Q: The target is the polymerase beta nucleotidyltransferase domain-containing protein from bacteria, with this sequence: MTVKLEYKEQLILIIHKYLPMATIYLFGSRARGDHSSTSDIDLAVDAGAPIAFSLLLKILSEIDGSTIPMKVDVVDMNSASEAIKESIKREGIIWTK

The starting minibinder is: SKEKIKEVAEKLIKYLEEEYKKAPGDDARQILRTGSALQQLMNDPDDIRIMKKVLSRLKELLKSADEEDRELIEEAIKIIEEMLEEAEQ

Co-folded model of the target and the binder:
């Protein structure tokens, strides 16, 4: 469908390992439904405050080392532009509680 | 050498952190991808695939870098090219 369940669960596990309270949104083409099977997975992460740069790099490095075949981009919701924040709130699909 | 690339990668990650603060939104994507690749190289400095990924990312970064930042990026490129040559022998 939007993202294979196996990949969704793996991404949530990786992110919540470092940010256990973060809300994770799917956004972009997969959230809009205009994607292909090879489209990037675009995630927005809301940790309640800006995510430390070094921590965000660790999360991305672990995602890149996973078996997920498509590219995964992660946006820090609390560091994003207002335009991007509004887009995520408008079209985002919440993956976590 | 492995110690030398670690030192340069740490300096580059600090540089990228400063660029990240200036580049809200979509511009941050390439900064994050380059930083992630550098982190991977520091974690596994013998991996030829990671060396090639970092080299590609740094060459792209160089195209948009300010004059004052170019020397650090060029130094990292040179070190990685030497590491790749040694790995191919």
């Amino acid at each position: 469908m939007t993202v294979k369940l196996e990949y969704k669960e793996q991404l949530i596990l990786i992110i919540h390992k470092y940010l256990p309270m973060a809300t994770i949104y799917l956004f972009g083409s997969r959230a809009r439904g205009d994607h292909s099977s090879t489209s990037d997975i675009d995630l927005a992460v809301d940790a309640g405050a800006p995510i430390a740069f070094s921590l965000l790099l660790k999360i991305l490095s672990e995602i890149d080392g996973s078996t997920i075949p498509m590219k995964v981009d992660v946006v820090d919701m609390n560091s994003a532009s207002e335009a991007i924040k509004e887009s995520i709130k408008r079209e985002g699909i919440i993956w976590t509680k | 050498s492995k110690e030398k690339i670690k030192e340069v990668a740490e300096k580059l990650i600090k540089y990228l952190e400063e660029e990240y603060k200036k580049a809200p939104g979509d511009d941050a994507r390439q900064i994050l991808r380059t930083g992630s690749a550098l982190q991977q190289l520091m974690n596994d400095p013998d991996d030829i695939r990671i060396m090639k990924k970092v080299l590609s990312r740094l060459k792209e970064l160089l195209k948009s870098a300010d004059e004052e930042d170019r020397e650090l990026i060029e130094e990292a490129i040179k070190i990685i090219e030497e590491m790749l040559e040694e790995a191919e022998q």

A: All structures and binding effects here are computed estimates, and none has been tested by experiment.

Q: The first candidate is R33K/N43S. In the binder's second helix, Arg33 forms salt bridges with target Asp40 and Asp73 while lying near the like-charged Lys71, and Asn43 grazes target Ser61. Does this weaken the interaction?

A: Yes, the predicted interaction weakens, so the starting design remains the template, the best so far. Lys33 keeps the bridge to Asp73 and hydrogen-bonds to the backbone of target Val72, but loses Asp40. Ser43 makes no lasting contact. Despite some new contacts elsewhere, binder Ile13 and Leu16 leave target Leu57 and Phe53. That lost hydrophobic packing may matter, though neither mutation is tested alone.

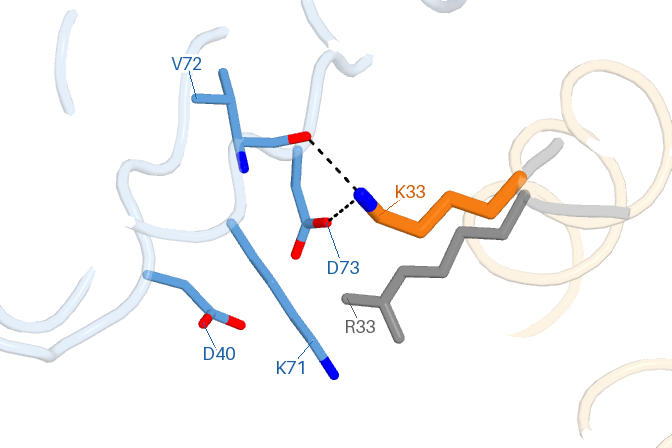
Close-up of R33K with target Asp40, Lys71, Val72 and Asp73, showing the old side chain in gray, the new one in orange and target residues in blue. Only one of the repeated predictions is pictured each time, with dashes for its possible hydrogen bonds; only those that persist from model to model count as bonds in the text.

Q: Binder Gln39, in the same helix, only brushes target Ser61. Does Q39E make the binder stick better?

A: No, predicted binding stays roughly where it was, and the template is unchanged. Glu39 rests against target Leu57, while binder Gln40 loses its packing with Ser61. The gain and loss may simply cancel.

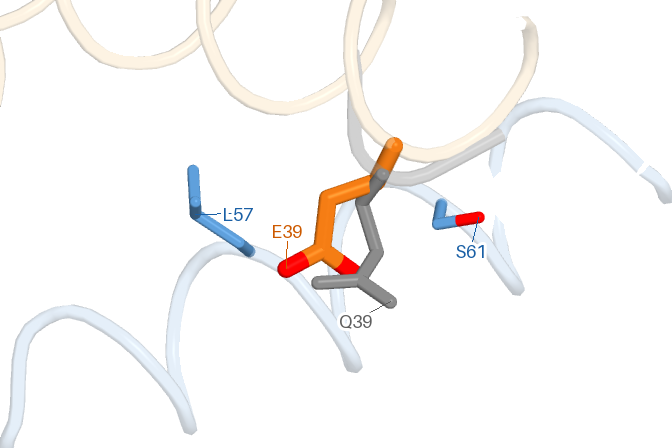
Close-up of Q39E with target Leu57 and Ser61.

Q: Binder Ala37, also in the second helix, has no regular contact with the target. Predict the outcome of A37Y on complex formation.

A: Complex formation is predicted to be favored, and this becomes the template. Tyr37 itself only skims target Asp64, but binder Ser36 gains a hydrogen bond to target Ser61, and Gln40 gains one to Asp64. Meanwhile, binder Ile13, Leu32 and Arg33 lose their contacts with target Leu57, Leu60 and Asp40, respectively. The benefit may be indirect, with the ring shifting how the helix sits.

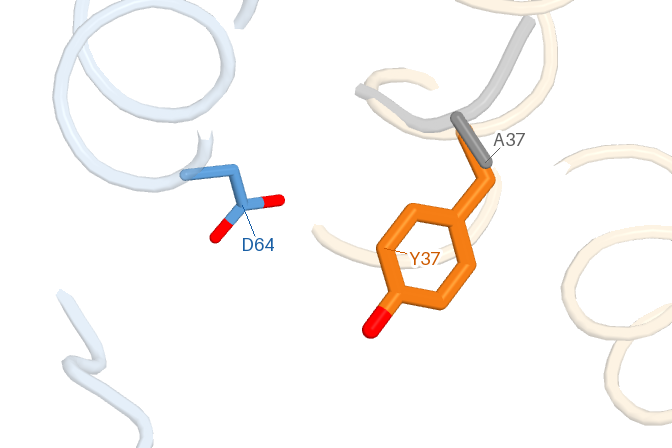
Close-up of A37Y with target Asp64.

Q: Binder Gly35 lies in that helix too, in faint contact with target Leu57. Does G35L weaken the interaction?

A: Yes, the predicted interaction is far weaker, and the template stays. No reliable bound arrangement emerges, so there are no new contacts to read. Glycine lets a helix approach its partner closely, and there is plausibly no room here for leucine.

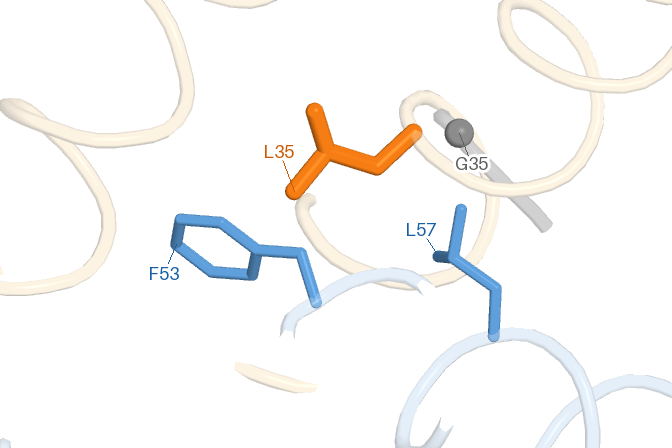
Close-up of G35L with target Phe53 and Leu57.

Q: Binder Arg29 bridges to target Asp42 and Asp73, Arg33 bridges to Asp73, and Ser36 lies against Leu60 and hydrogen-bonds to Ser61. Does R29Y/R33F/S36F improve binding?

A: No, predicted binding is much worse, and all three mutations are dropped. Tyr29 meets target Val75, Phe33 lies against Asp73, and Phe36 against Leu60 and Asp64. The salt bridges and the serine's hydrogen bond disappear, and binder Ile31 leaves target Phe53. Covering acidic groups with rings that cannot balance their charge is probably costly, but the blame cannot be divided.

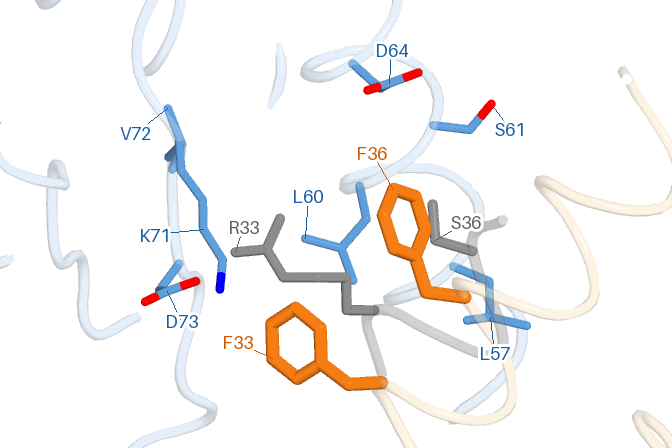
Close-up of S36F and R33F with target Leu57, Leu60, Ser61, Asp64, Lys71, Val72 and Asp73.

Q: Binder Leu32, in the second helix, nestles against target Phe53 and Leu56, one turn from Ser36 and its contacts with Leu60 and Ser61. What does L32S/S36D do to complex formation?

A: It is predicted to be strongly disfavored, so the template stands. Ser32 still reaches Leu56 but loses Phe53. Asp36 touches Leu60 and Ser61 without the hydrogen bond, and puts a negative charge near target Asp64. Lost hydrophobic coverage and charge repulsion could both contribute.

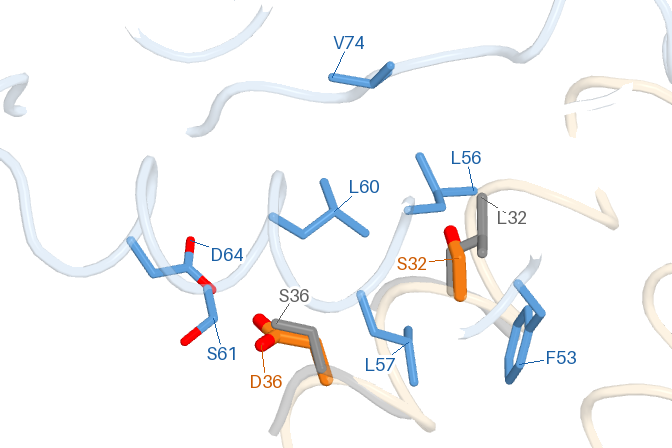
Close-up of S36D and L32S with target Phe53, Leu56, Leu57, Leu60, Ser61, Asp64 and Val74.

Q: Binder Asp26, near the start of the second helix, just grazes target Ile84. Does D26F weaken the interaction?

A: No, the predicted interaction is essentially unaffected, and the template keeps Asp26. Phe26 also only grazes Ile84. A hydrophobic ring apparently adds little unless it is placed to settle against its neighbor.

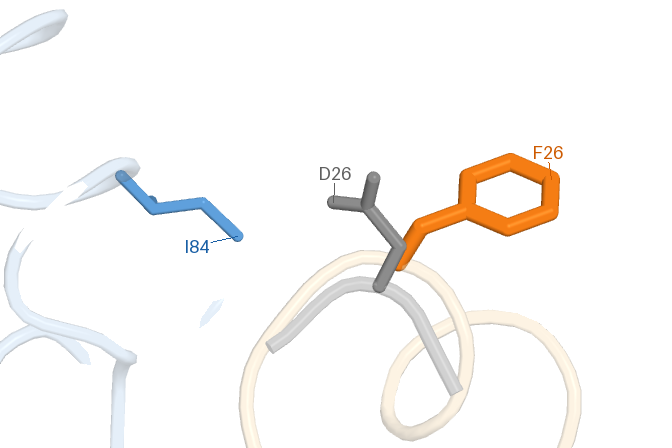
Close-up of D26F with target Ile84.

Q: The template's Tyr37 makes only light contact with target Asp64. Does Y37R make the binder stick better?

A: No, it makes predicted binding worse, so Tyr37 stays. Arg37 merely skims Asp64 and forms no salt bridge despite the opposite charge. Binder Leu32 regains target Leu60, but the hydrogen bonds from binder Ser36 to Ser61 and from Gln40 to Asp64 vanish. They arrived with tyrosine and leave with it, which supports an indirect role for the ring.

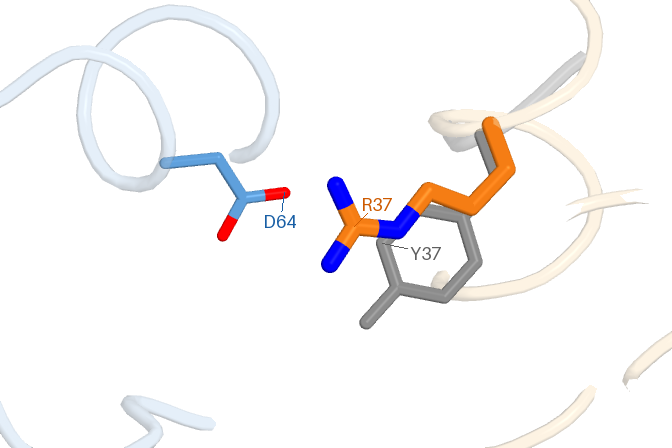
Close-up of Y37R with target Asp64.

Q: Binder Gly25, at the start of the second helix, brushes target Ser81 and Ile84. Predict the outcome of G25D.

A: Complex formation is predicted to be favored, making this the new template. Asp25 hydrogen-bonds to both the backbone and side chain of Ser81, and fits against Ser81 and Ile84. A short carboxylate side chain is a good acceptor for backbone amides and hydroxyls, so it likely anchors this end of the helix to the target loop.

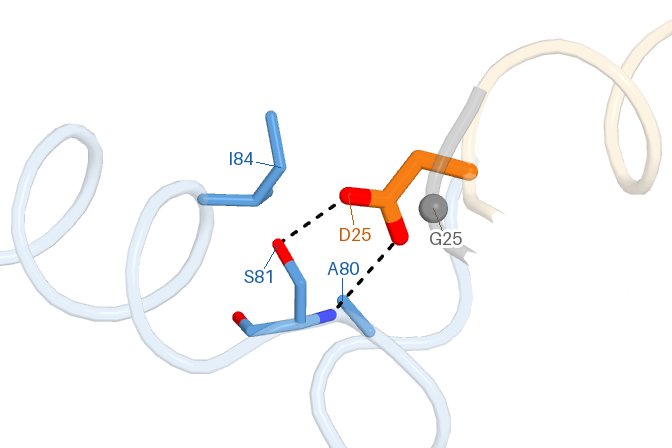
Close-up of G25D with target Ala80, Ser81 and Ile84.

Q: In this template, binder Ala28 has no lasting target contact, and Ser36 sits only loosely near target Leu57, Leu60, Ser61 and Asp64. Does A28K/S36K weaken the interaction?

A: No, the predicted interaction tightens, and both mutations enter the template. Lys36 lies along Leu60, Ser61 and Asp64 and forms a salt bridge with Asp64. Lys28 just reaches target Ser79, while binder Tyr20 loses target Leu56. Lysine's hydrocarbon stem and positive tip seem well suited to a leucine beside an aspartate, although the contribution of Lys36 is not isolated.

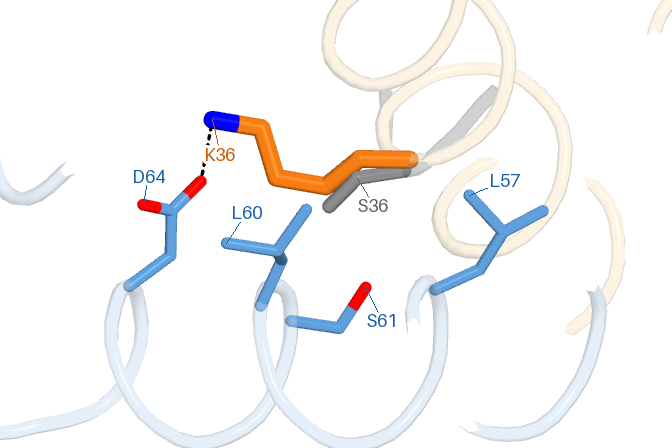
Close-up of S36K with target Leu57, Leu60, Ser61 and Asp64.

Q: Binder Gln39 now rests on target Leu57 and hydrogen-bonds to the backbone of Lys58. Binder Asp27, in the second helix, and Leu72, in the fourth, have no steady contact. Does D27G/Q39E/L72M improve binding?

A: Yes, predicted binding improves, and all three are carried forward. Glu39 lies against Leu57 and Ser61 but loses the hydrogen bond, while Gly27 and Met72 stay clear of the target. The contacts do not explain the gain. Q39E alone made little predicted difference on the starting design, so the other mutations or the changed surroundings may matter.

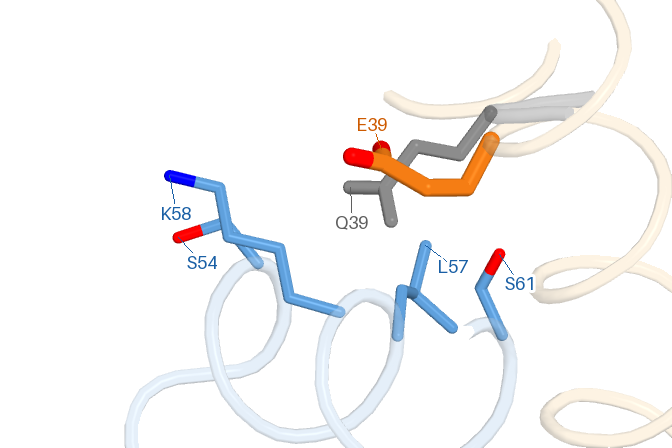
Close-up of Q39E with target Ser54, Leu57, Lys58 and Ser61.

Q: Binder Ile31 leans on target Phe53, and Val54, in the binder's third helix, makes no regular target contact. How does I31V/V54K affect complex formation?

A: It is predicted to be strongly disfavored, and the template is retained. Val31 still touches Phe53, Lys54 has no target partner, and binder Gln40 even gains contacts with target Ser61 and Asp64. These contacts do not account for so large a drop. Valine may cover Phe53 less fully, or lysine may disturb packing among the binder's own helices.

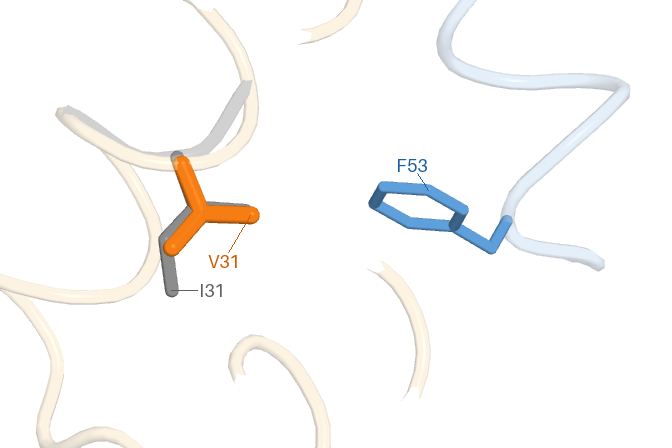
Close-up of I31V with target Phe53.

Q: Binder Met51, in the third helix, has no sustained contact with the target. Does M51V weaken the interaction?

A: No, the modeled interaction is about the same, and the template keeps Met51. Val51 also stays off the target, so this swap between hydrophobic side chains probably leaves the interface undisturbed.

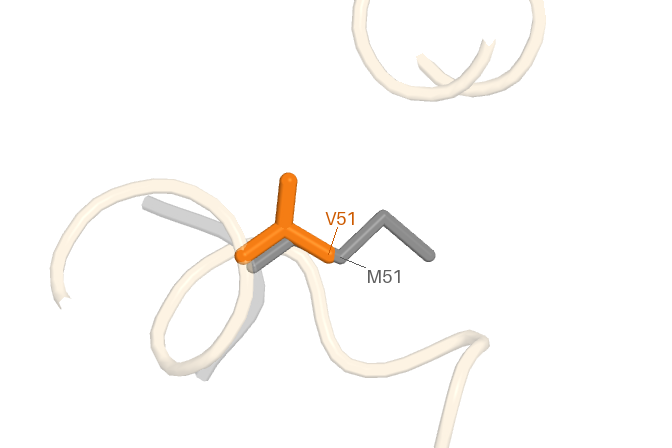
Close-up of M51V, with no target residue near enough to be drawn.

Q: Binder Ile5, early in the first helix, likewise has no steady target contact. Does I5S make the binder stick better?

A: No, expected binding hardly moves, and the template is unchanged. Ser5 makes no contact either, which suggests this position contributes little to recognizing the target.

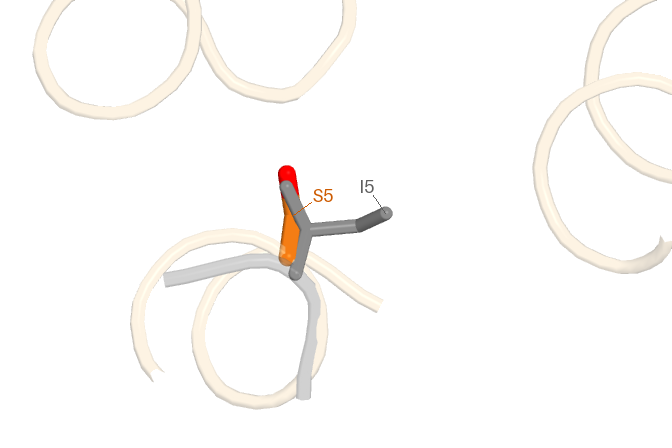
Close-up of I5S, with no target residue close enough to show.

Q: Binder Glu17, in the first helix, rests against target Phe53. Leu32 covers Phe53, Leu56 and Leu60, and Lys36 lies along Leu60 and bridges to Asp64. Predict the outcome of E17K/L32F/K36H.

A: Complex formation is predicted to be heavily disfavored, so none is kept. The binder has no dependable placement, which leaves the reasons speculative. Phenylalanine may crowd the space that leucine fills, and histidine, shorter and mostly uncharged, is a poor substitute in a salt bridge. The charge reversal at position 17 could also contribute.

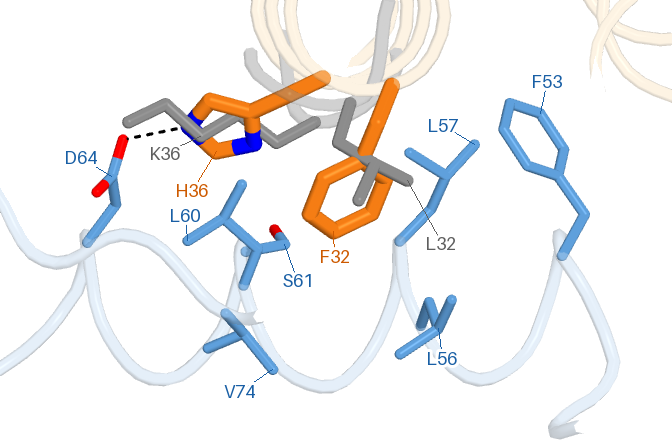
Close-up of L32F and K36H with target Phe53, Leu56, Leu57, Leu60, Ser61, Asp64 and Val74.

Q: The binder's Ser64, in its third helix, makes no lasting target contact. Does S64E weaken the interaction?

A: No, the predicted interaction is essentially unaffected, and the template stays. Glu64 finds no target partner, so its charge is probably too remote to matter.

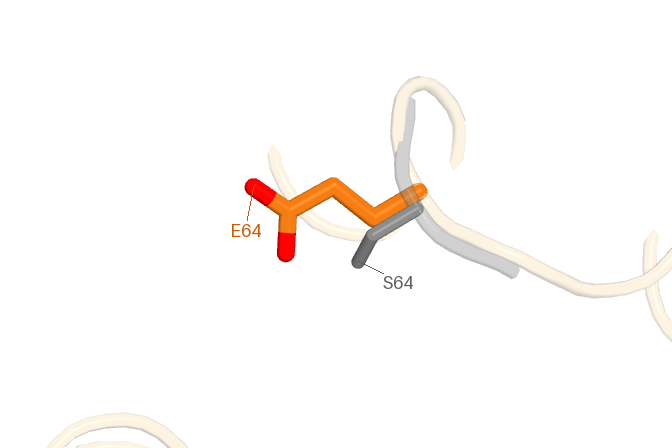
Close-up of S64E, with no target residue within drawing range.

Q: Which design comes out best overall?

A: The template carrying G25D/D27G/A28K/S36K/A37Y/Q39E/L72M, which has a confidently modeled interface and is predicted to bind far better than the start: SKEKIKEVAEKLIKYLEEEYKKAPDDGKRQILRTGKYLEQLMNDPDDIRIMKKVLSRLKELLKSADEEDREMIEEAIKIIEEMLEEAEQ

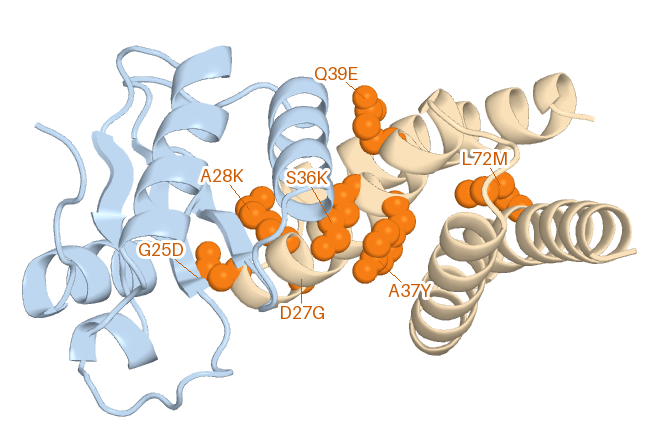
The whole final complex, with the target in pale blue, the binder in pale orange and side chains that differ from the start as orange spheres.

Q: What does this target want from a binder?

A: The predictions favor close hydrophobic packing over target Phe53, Leu56, Leu57 and Leu60. Binder Ile13, Leu16, Glu17, Tyr20, Ile31 and Leu32 gather around Phe53, with Leu32 extending to Leu56 and Leu60, and Ile13 and Glu39 meeting Leu57. Position 35 appears to need very little bulk, as glycine provides.

Around that patch, they favor matched polar groups: binder Arg29 and Arg33 at target Asp73, with Arg33 also reaching Asp40, then Lys36 and Gln40 at Asp64, and Asp25 hydrogen-bonding to Ser81. Tyrosine is preferred at 37, probably for an indirect effect.

They argue against leucine at 35 and arginine at 37. With less certainty, because these mutations come in groups, they also disfavor replacing Ile31 or Leu32, burying binder charge by way of a lysine in place of Val54, exchanging the arginines at 29 and 33 for aromatic rings, and putting an acid next to target Asp64. The single swaps at binder positions 5, 26, 51 and 64 leave predicted binding about the same.